Minibinder mutants against a DUF3343 domain-containing protein

The target was a DUF3343 domain-containing protein from Eubacteriales.

Target sequence: MAEETHTRRNFLRRDRENRCFMTFPNTTEAIKMEACCHAAGLPGRLVPVPGEITAGCGLAWMAERSWREEMEKLAENSRVIYEAVYEN

Starting binder: MNFDFLKGLSEETLKERVKQFINVFKKKHKRIEELKKNGKDSSYLERRFRENLEIFLEHRKHFKEKGYGFFTKEDDEFLDYLERKYLEN

Co-folded model of the target and the binder:
Amino acid sequence: MAEETHTRRNFLRRDRENRCFMTFPNTTEAIKMEACCHAAGLPGRLVPVPGEITAGCGLAWMAERSWREEMEKLAENSRVIYEAVYEN
Amino acid sequence: MNFDFLKGLSEETLKERVKQFINVFKKKHKRIEELKKNGKDSSYLERRFRENLEIFLEHRKHFKEKGYGFFTKEDDEFLDYLERKYLEN
Repeated sequence: MAEETHTRRNFLRRDRENRCFMTFPNTTEAIKMEACCHAAGLPGRLVPVPGEITAGCGLAWMAERSWREEMEKLAENSRVIYEAVYEN
Repeated sequence: MNFDFLKGLSEETLKERVKQFINVFKKKHKRIEELKKNGKDSSYLERRFRENLEIFLEHRKHFKEKGYGFFTKEDDEFLDYLERKYLEN
């Protein structure tokens, strides 16, 4: 009981530390991705790109790394243009 | 430009995104100016900045036509300055 609960909490914390960031060429594509994710119920949020990154429009869609493939499929199916997906 | 994709986002969210992008333009403009002052090549960043600014100004026009109050007087003055600096001869 206690061991299982502790293991589940550690697993969830480690998943939250494993992020991916989808970057976009402009304002329109970034906002499109956010709207598509909301409509599809895909977890994540639009955040400023980390660090001194000058690539893209300056905002990225951030989600847990486990959602990377689903993010890419959603963007492609919704005709959202994105530049790259980064993992940290 | 077709703005139908905005219908899935609340007015509050869109207002926050406007603030976020204006801050991005402030930071990128500052970065471009720093590169020029240090004699470094800024041409790629300037091209991307112009492209992004043109698109964002289309969003500003759309939001104003819809009657949204997302832009302060200071926001508009800054964006008008950027338009003159980067998008006009």

All structures and binding effects described here were predicted by computation, and none was measured.

As far as binding the target went, the binder mutation I55E was predicted to be beneficial. Ile55, in the binder's third helix, had rested against target Asn26. Glu55 kept that contact and added hydrogen bonds to the backbone and side chains of target Thr27 and Thr28. These threonines begin a helix, where exposed backbone amides probably suit a carboxylate better than a hydrocarbon. The mutant became the baseline, the best design so far and the parent of the next mutant.

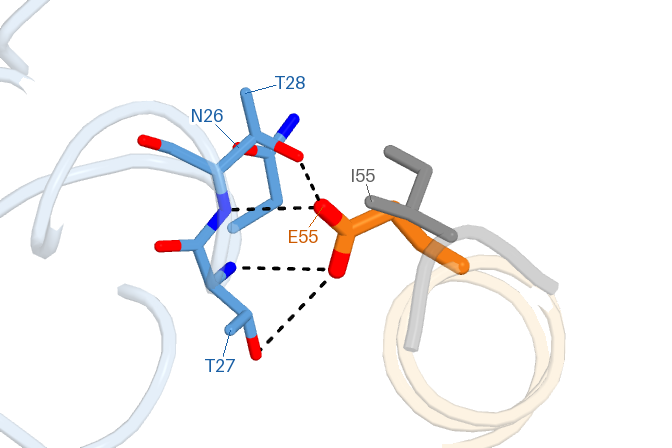
I55E beside target Asn26, Thr27 and Thr28, with the old side chain in gray, the new one in orange and target residues in blue. In every panel, a dashed line is a polar contact in that particular model; some don't hold up in repeat predictions, and the text doesn't count them.

Of the two, the baseline and the K28Y mutant, the better predicted binder was the baseline, by a wide margin. Lys28, in the binder's second helix, had hydrogen-bonded to the backbone of target Gly56. Tyrosine only grazed that loop, and binder Glu55 lost its backbone bonds to the threonines. The loop seemed to prefer a flexible, positively charged donor to a stiff ring.

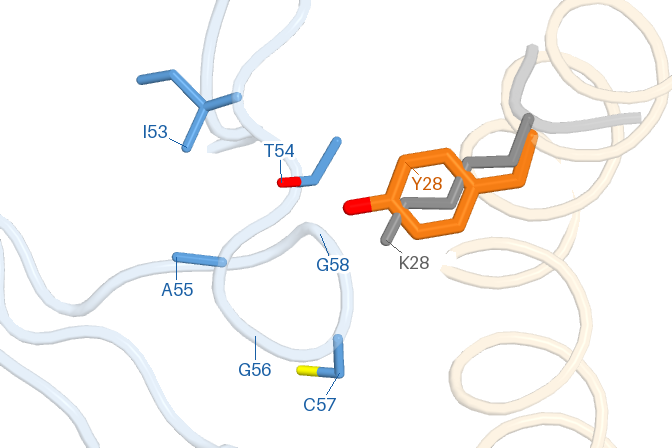
K28Y with target residues Ile53 through Gly58.

When K28L+F56N was applied, predicted binding weakened sharply, and the binder could not be placed reliably. Leucine could not replace the hydrogen bond from binder Lys28 to target Gly56, and asparagine removed the third-helix ring that had leaned on target Thr27. Either loss could have been responsible.

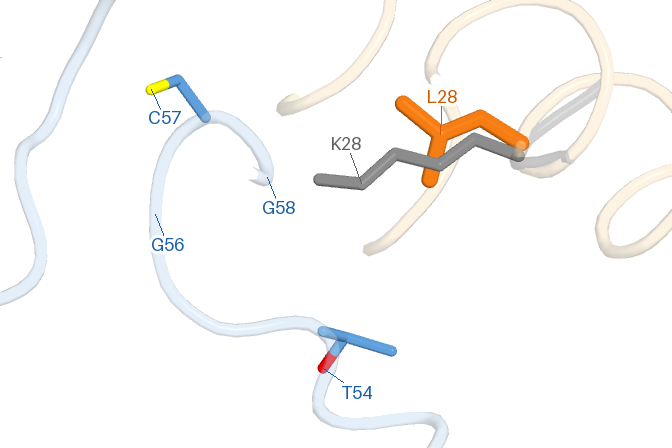
K28L, overlaid on the baseline pose, with target Thr54, Gly56, Cys57 and Gly58.

The R48M mutant had a predicted affinity far below the baseline's. Arg48, in the binder's third helix, had formed a salt bridge with target Glu83, whereas methionine found no lasting partner. A long side chain was evidently not enough, and the charged tip probably mattered.

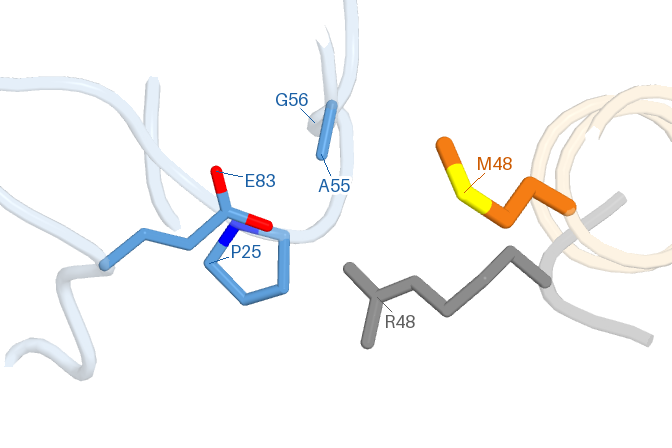
R48M with target Pro25, Ala55, Gly56 and Glu83.

When introduced into the binder, V24A+K28R+H59Y improved predicted binding. Ala24 sat against target Gly58, as valine had. Arg28 hydrogen-bonded to the backbone of target Thr54 as well as Gly56, plausibly because its guanidinium can span neighboring carbonyls. Tyr59, in the third helix, preserved histidine's contacts with target Thr27 and Thr28, including the hydrogen bond to Thr28. Binder Asn52 and Phe56 lost touch with target Cys57 and Thr27, respectively. No single mutation could be credited, and all three entered the baseline.

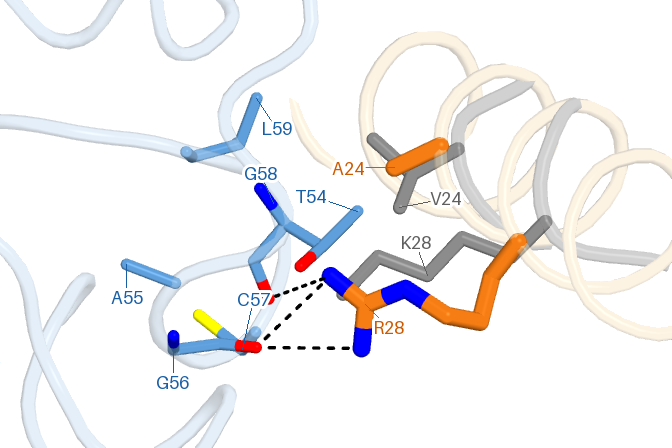
K28R and V24A with target residues Thr54 through Leu59.

For E88D, the predicted binding verdict was neutral. Neither acid engaged the target from this loop position near the binder's C-terminus. A new contact between binder Arg31 and target Thr54 brought no evident benefit, and the mutation was not kept.

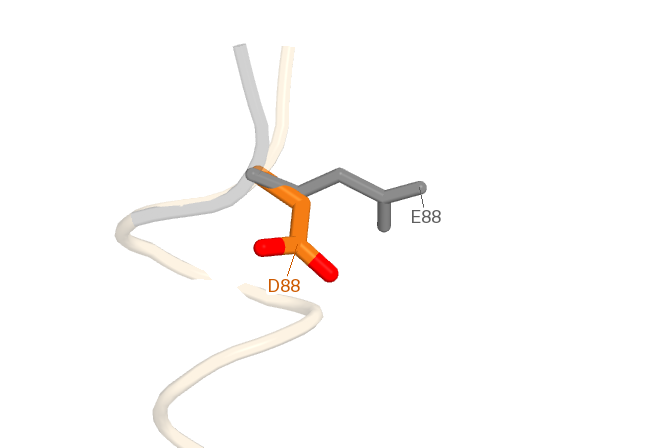
E88D, with no target residue near enough to draw.

In terms of predicted binding, L9K+F21N+R48S was strongly detrimental and left no dependable model of the complex. In the baseline, Leu9, in the loop after the binder's first helix, lay against target Glu34, Ala35 and His38. Binder Phe21, in the second helix, covered target Thr27, Ile31, Cys57 and Leu59. Both hydrophobic side chains became polar, and serine gave up the salt bridge from binder Arg48 to target Glu83. Their separate costs could not be told apart.

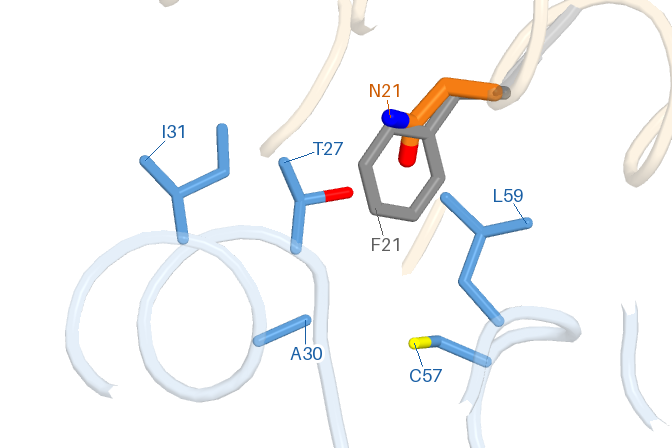
F21N, overlaid on the baseline pose, with target Thr27, Ala30, Ile31, Cys57 and Leu59.

Between the baseline and the L9D mutant, the predictions heavily favored the baseline. This mutation alone was enough to make the binder's placement uncertain. Aspartate would have removed leucine's nonpolar cover from target Ala35 and His38 and brought a negative charge close to target Glu34, both likely penalties.

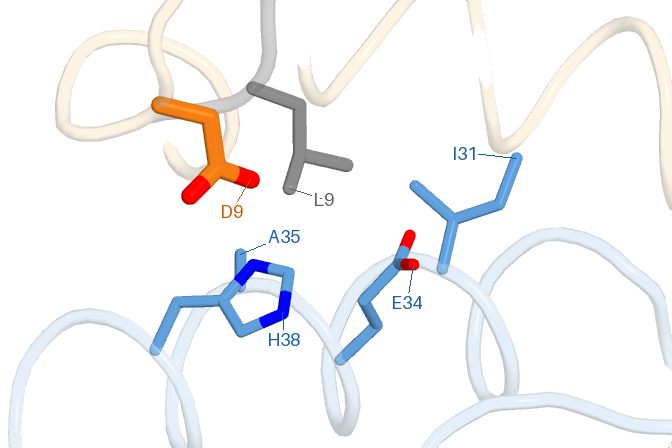
L9D with target Ile31, Glu34, Ala35 and His38.

With F21M+R28E+E55D applied, modelled binding became much weaker. Binder Met21 still reached target Thr27 and Leu59, but not Ile31 or Cys57. Binder Glu28, unable to donate hydrogen bonds as arginine had, disengaged from target Thr54 and Gly56. Binder Asp55 retained the hydrogen bonds to the threonines but lost glutamate's snug fit against target Asn26 and Thr27. Every site gave something up, so no one mutation could be blamed.

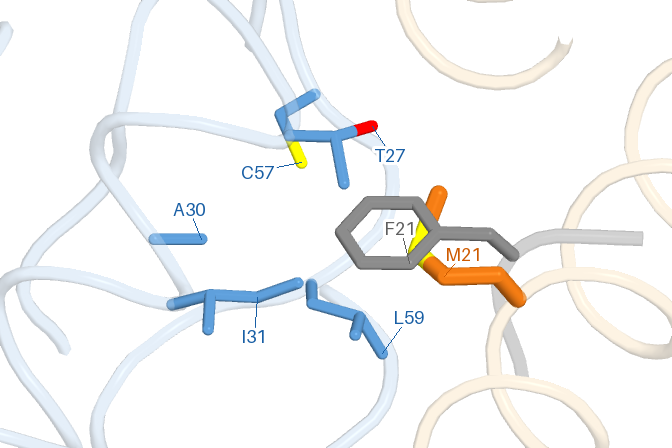
F21M with target Thr27, Ala30, Ile31, Cys57 and Leu59.

The F5M+L9R+R17L mutant showed a large drop in computed affinity. Met5, in the binder's first helix, touched target Thr28, Ile31 and Lys32, as phenylalanine had. Leu17, in the second helix, stayed against target Leu46 but lacked arginine's salt bridge to target Glu34. Binder Arg9 took over that bridge and kept contact with target His38, but left Ala35. Among other shifts, binder Lys27 gained a backbone hydrogen bond to target Val49, and binder Phe21 lost target Cys57. Relocating the bridge apparently did not make up for the altered packing.

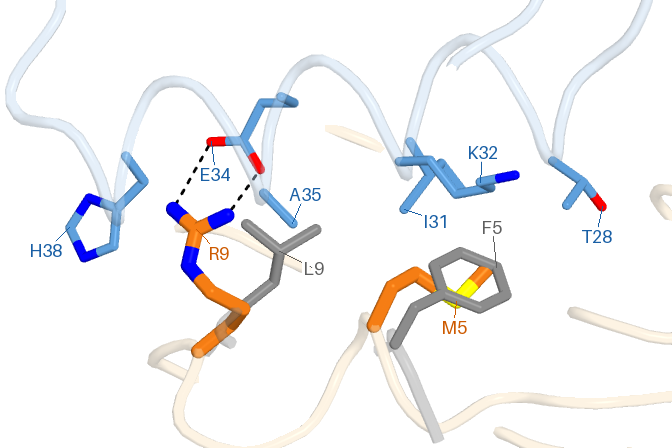
F5M and L9R with target Thr28, Ile31, Lys32, Glu34, Ala35 and His38.

Introducing E11Q+E88D had essentially no effect on predicted binding. Neither binder position 11, at the start of the second helix, nor position 88 held on to the target before or after, which fitted the result. The baseline stayed as it was.

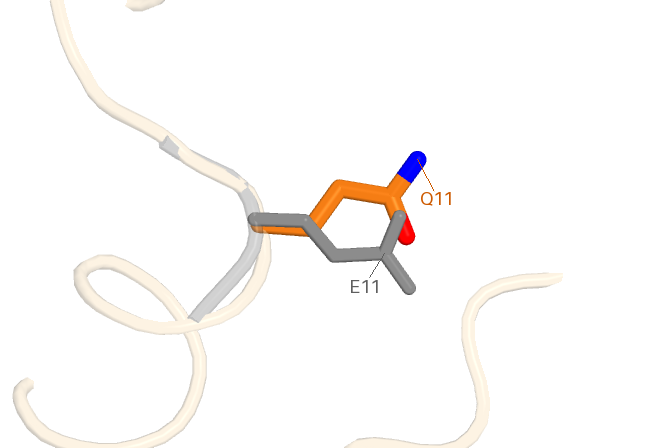
E11Q, with no target residue near enough to draw.

For Q20L, the predicted verdict was strongly unfavorable. Gln20, in the binder's second helix, had hydrogen-bonded to the backbone of target Leu46 while touching target Leu59. Leucine nestled against target Leu46, Pro48 and Leu59 but could not form that bond. Binder Leu9, Arg17 and Phe21 also slipped away from target Glu34, Leu46 and Cys57, respectively. Despite its hydrophobic surroundings, this strand backbone seemed to need a polar partner.

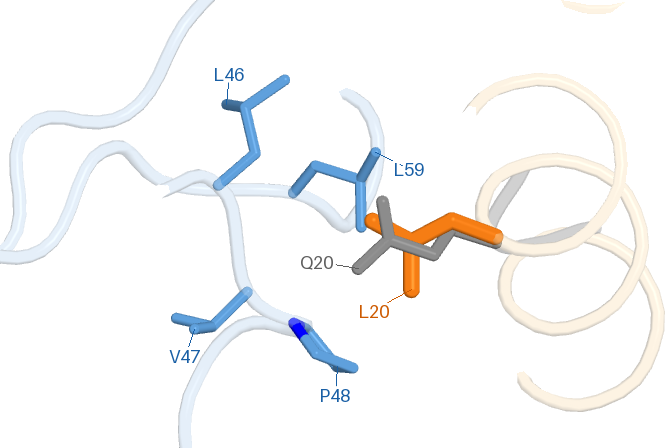
Q20L with target Leu46, Val47, Pro48 and Leu59.

As far as target binding went, F5E+A24R+Y59H was predicted to be highly detrimental. The binder adopted a different pose, in which its Glu5 and His59 had no persistent partners and its Arg24 merely brushed target Ser66. Histidine had served at position 59 in earlier baselines, so the likelier causes were a charge replacing the ring beside target Ile31, or a bulky arginine crowding target Gly58. Neither was tested alone.

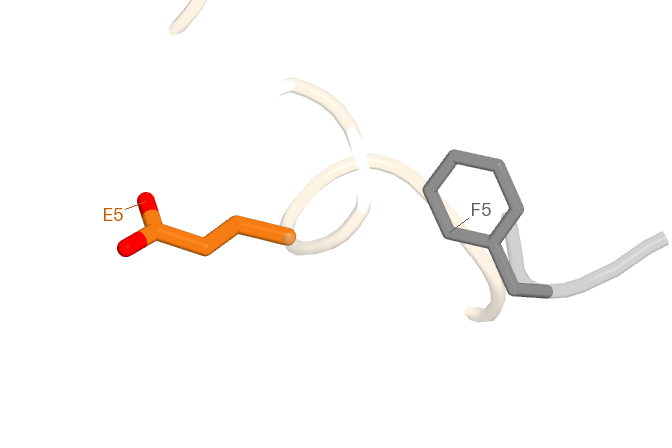
F5E, with the previous binder overlaid on the new pose and no target residue near enough to draw.

Of the baseline and the K27R+E55M+Y59N mutant, the baseline was by far the better predicted binder, and the mutant had no trustworthy pose. Lys27, in the binder's second helix, had only skimmed target Pro48, and arginine kept its charge. The damage more probably came at target Thr27 and Thr28, where methionine could not reproduce the hydrogen bonds of binder Glu55 and asparagine lacked the ring of binder Tyr59.

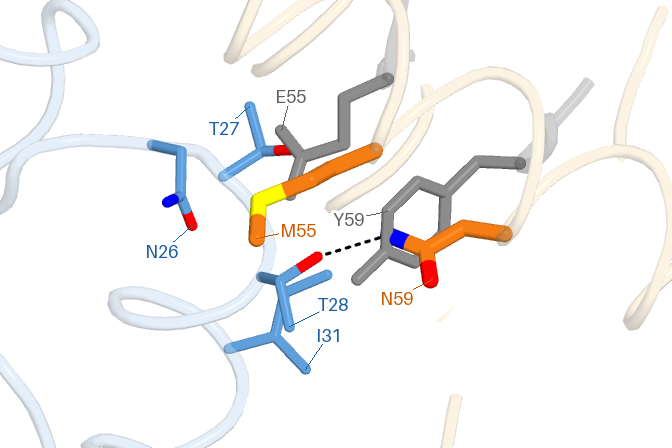
E55M and Y59N with target Asn26, Thr27, Thr28 and Ile31.

When H29A+Y68W was applied, predicted binding strengthened. Binder position 29, in the second helix, and position 68, in a loop, stayed out of regular contact with the target in both designs. Neighboring Arg28 on the binder moved its backbone hydrogen bond from target Gly56 to Cys57 and settled against that cysteine. The effect may have been indirect, but the contacts did not clearly explain it. Both mutations were carried into the baseline.

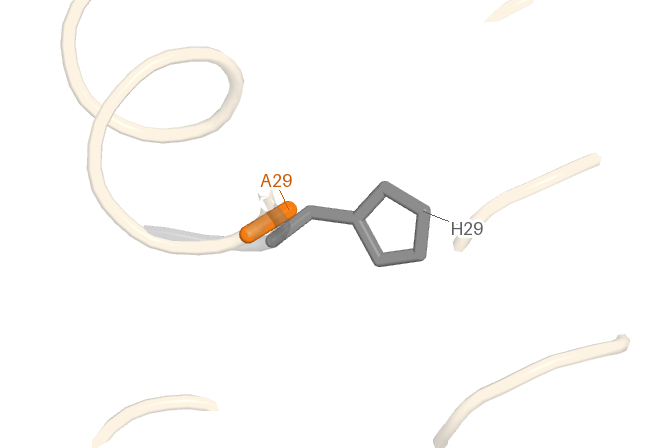
H29A, with no target residue near enough to draw.

The Q20F+K27I+E55S mutant fell far below the baseline in predicted affinity, and its position on the target was unresolved. Phenylalanine could not make the bond from binder Gln20 to target Leu46, echoing Q20L. Serine was probably too short to replace binder Glu55 at the threonines. Binder Lys27 had made only glancing contact with target Pro48, Val49 and Gly51, so isoleucine there was a less obvious cause.

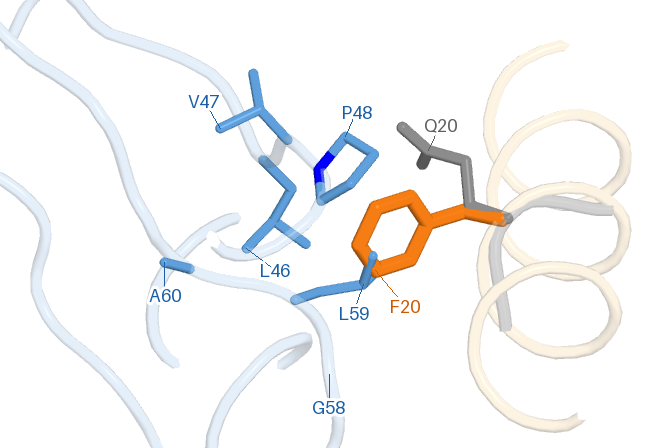
Q20F, overlaid on the baseline pose, with target Leu46, Val47, Pro48, Gly58, Leu59 and Ala60.

The best design overall carried V24A+K28R+H29A+I55E+H59Y+Y68W. It was predicted to bind far better than the starting binder, with a confidently modelled interface.

Final binder: MNFDFLKGLSEETLKERVKQFINAFKKRAKRIEELKKNGKDSSYLERRFRENLEEFLEYRKHFKEKGWGFFTKEDDEFLDYLERKYLEN

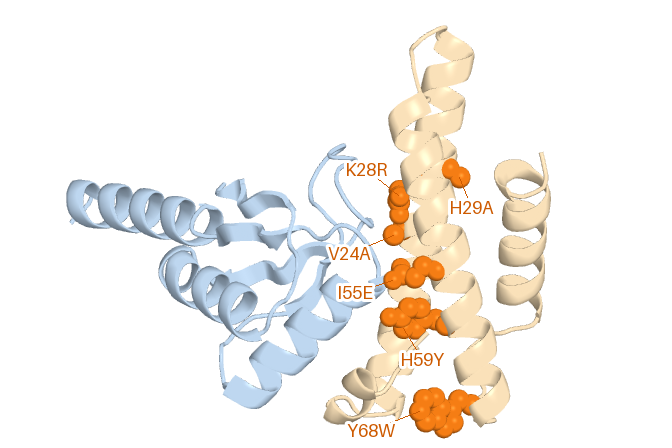
The final complex, with the target in pale blue, the binder in pale orange and side chains that differ from the start as orange spheres.

Against this target, the predictions favored a hydrophobic patch ringed by specific polar partners. Binder Phe5, Leu6 and Phe21 surrounded target Ile31, with Phe21 extending to Cys57 and Leu59, while binder Leu9 covered target Ala35 and His38. A small residue, alanine or valine, fitted at binder position 24 opposite target Gly58. At the start of the target helix bearing Thr27 and Thr28, the preferred binder residues were glutamate at 55 and a hydrogen-bonding ring at 59, tyrosine in the best design.

The predictions also favored hydrogen bonds to exposed target backbone, from binder Gln20 to Leu46 and from arginine or lysine at binder position 28 to the loop from Thr54 to Cys57. The best design had salt bridges from binder Arg17 and Arg48 to target Glu34 and Glu83, with Arg48 and Asn52 also bonding to the backbone of target Pro25. The changes most clearly disfavored, each tested alone, were an acid at binder position 9, leucine at 20, tyrosine at 28 and methionine at 48. Mutants that put polar or charged residues at 5 or 21, or a bulky one at 24, also fared poorly in the predictions, though always alongside other mutations.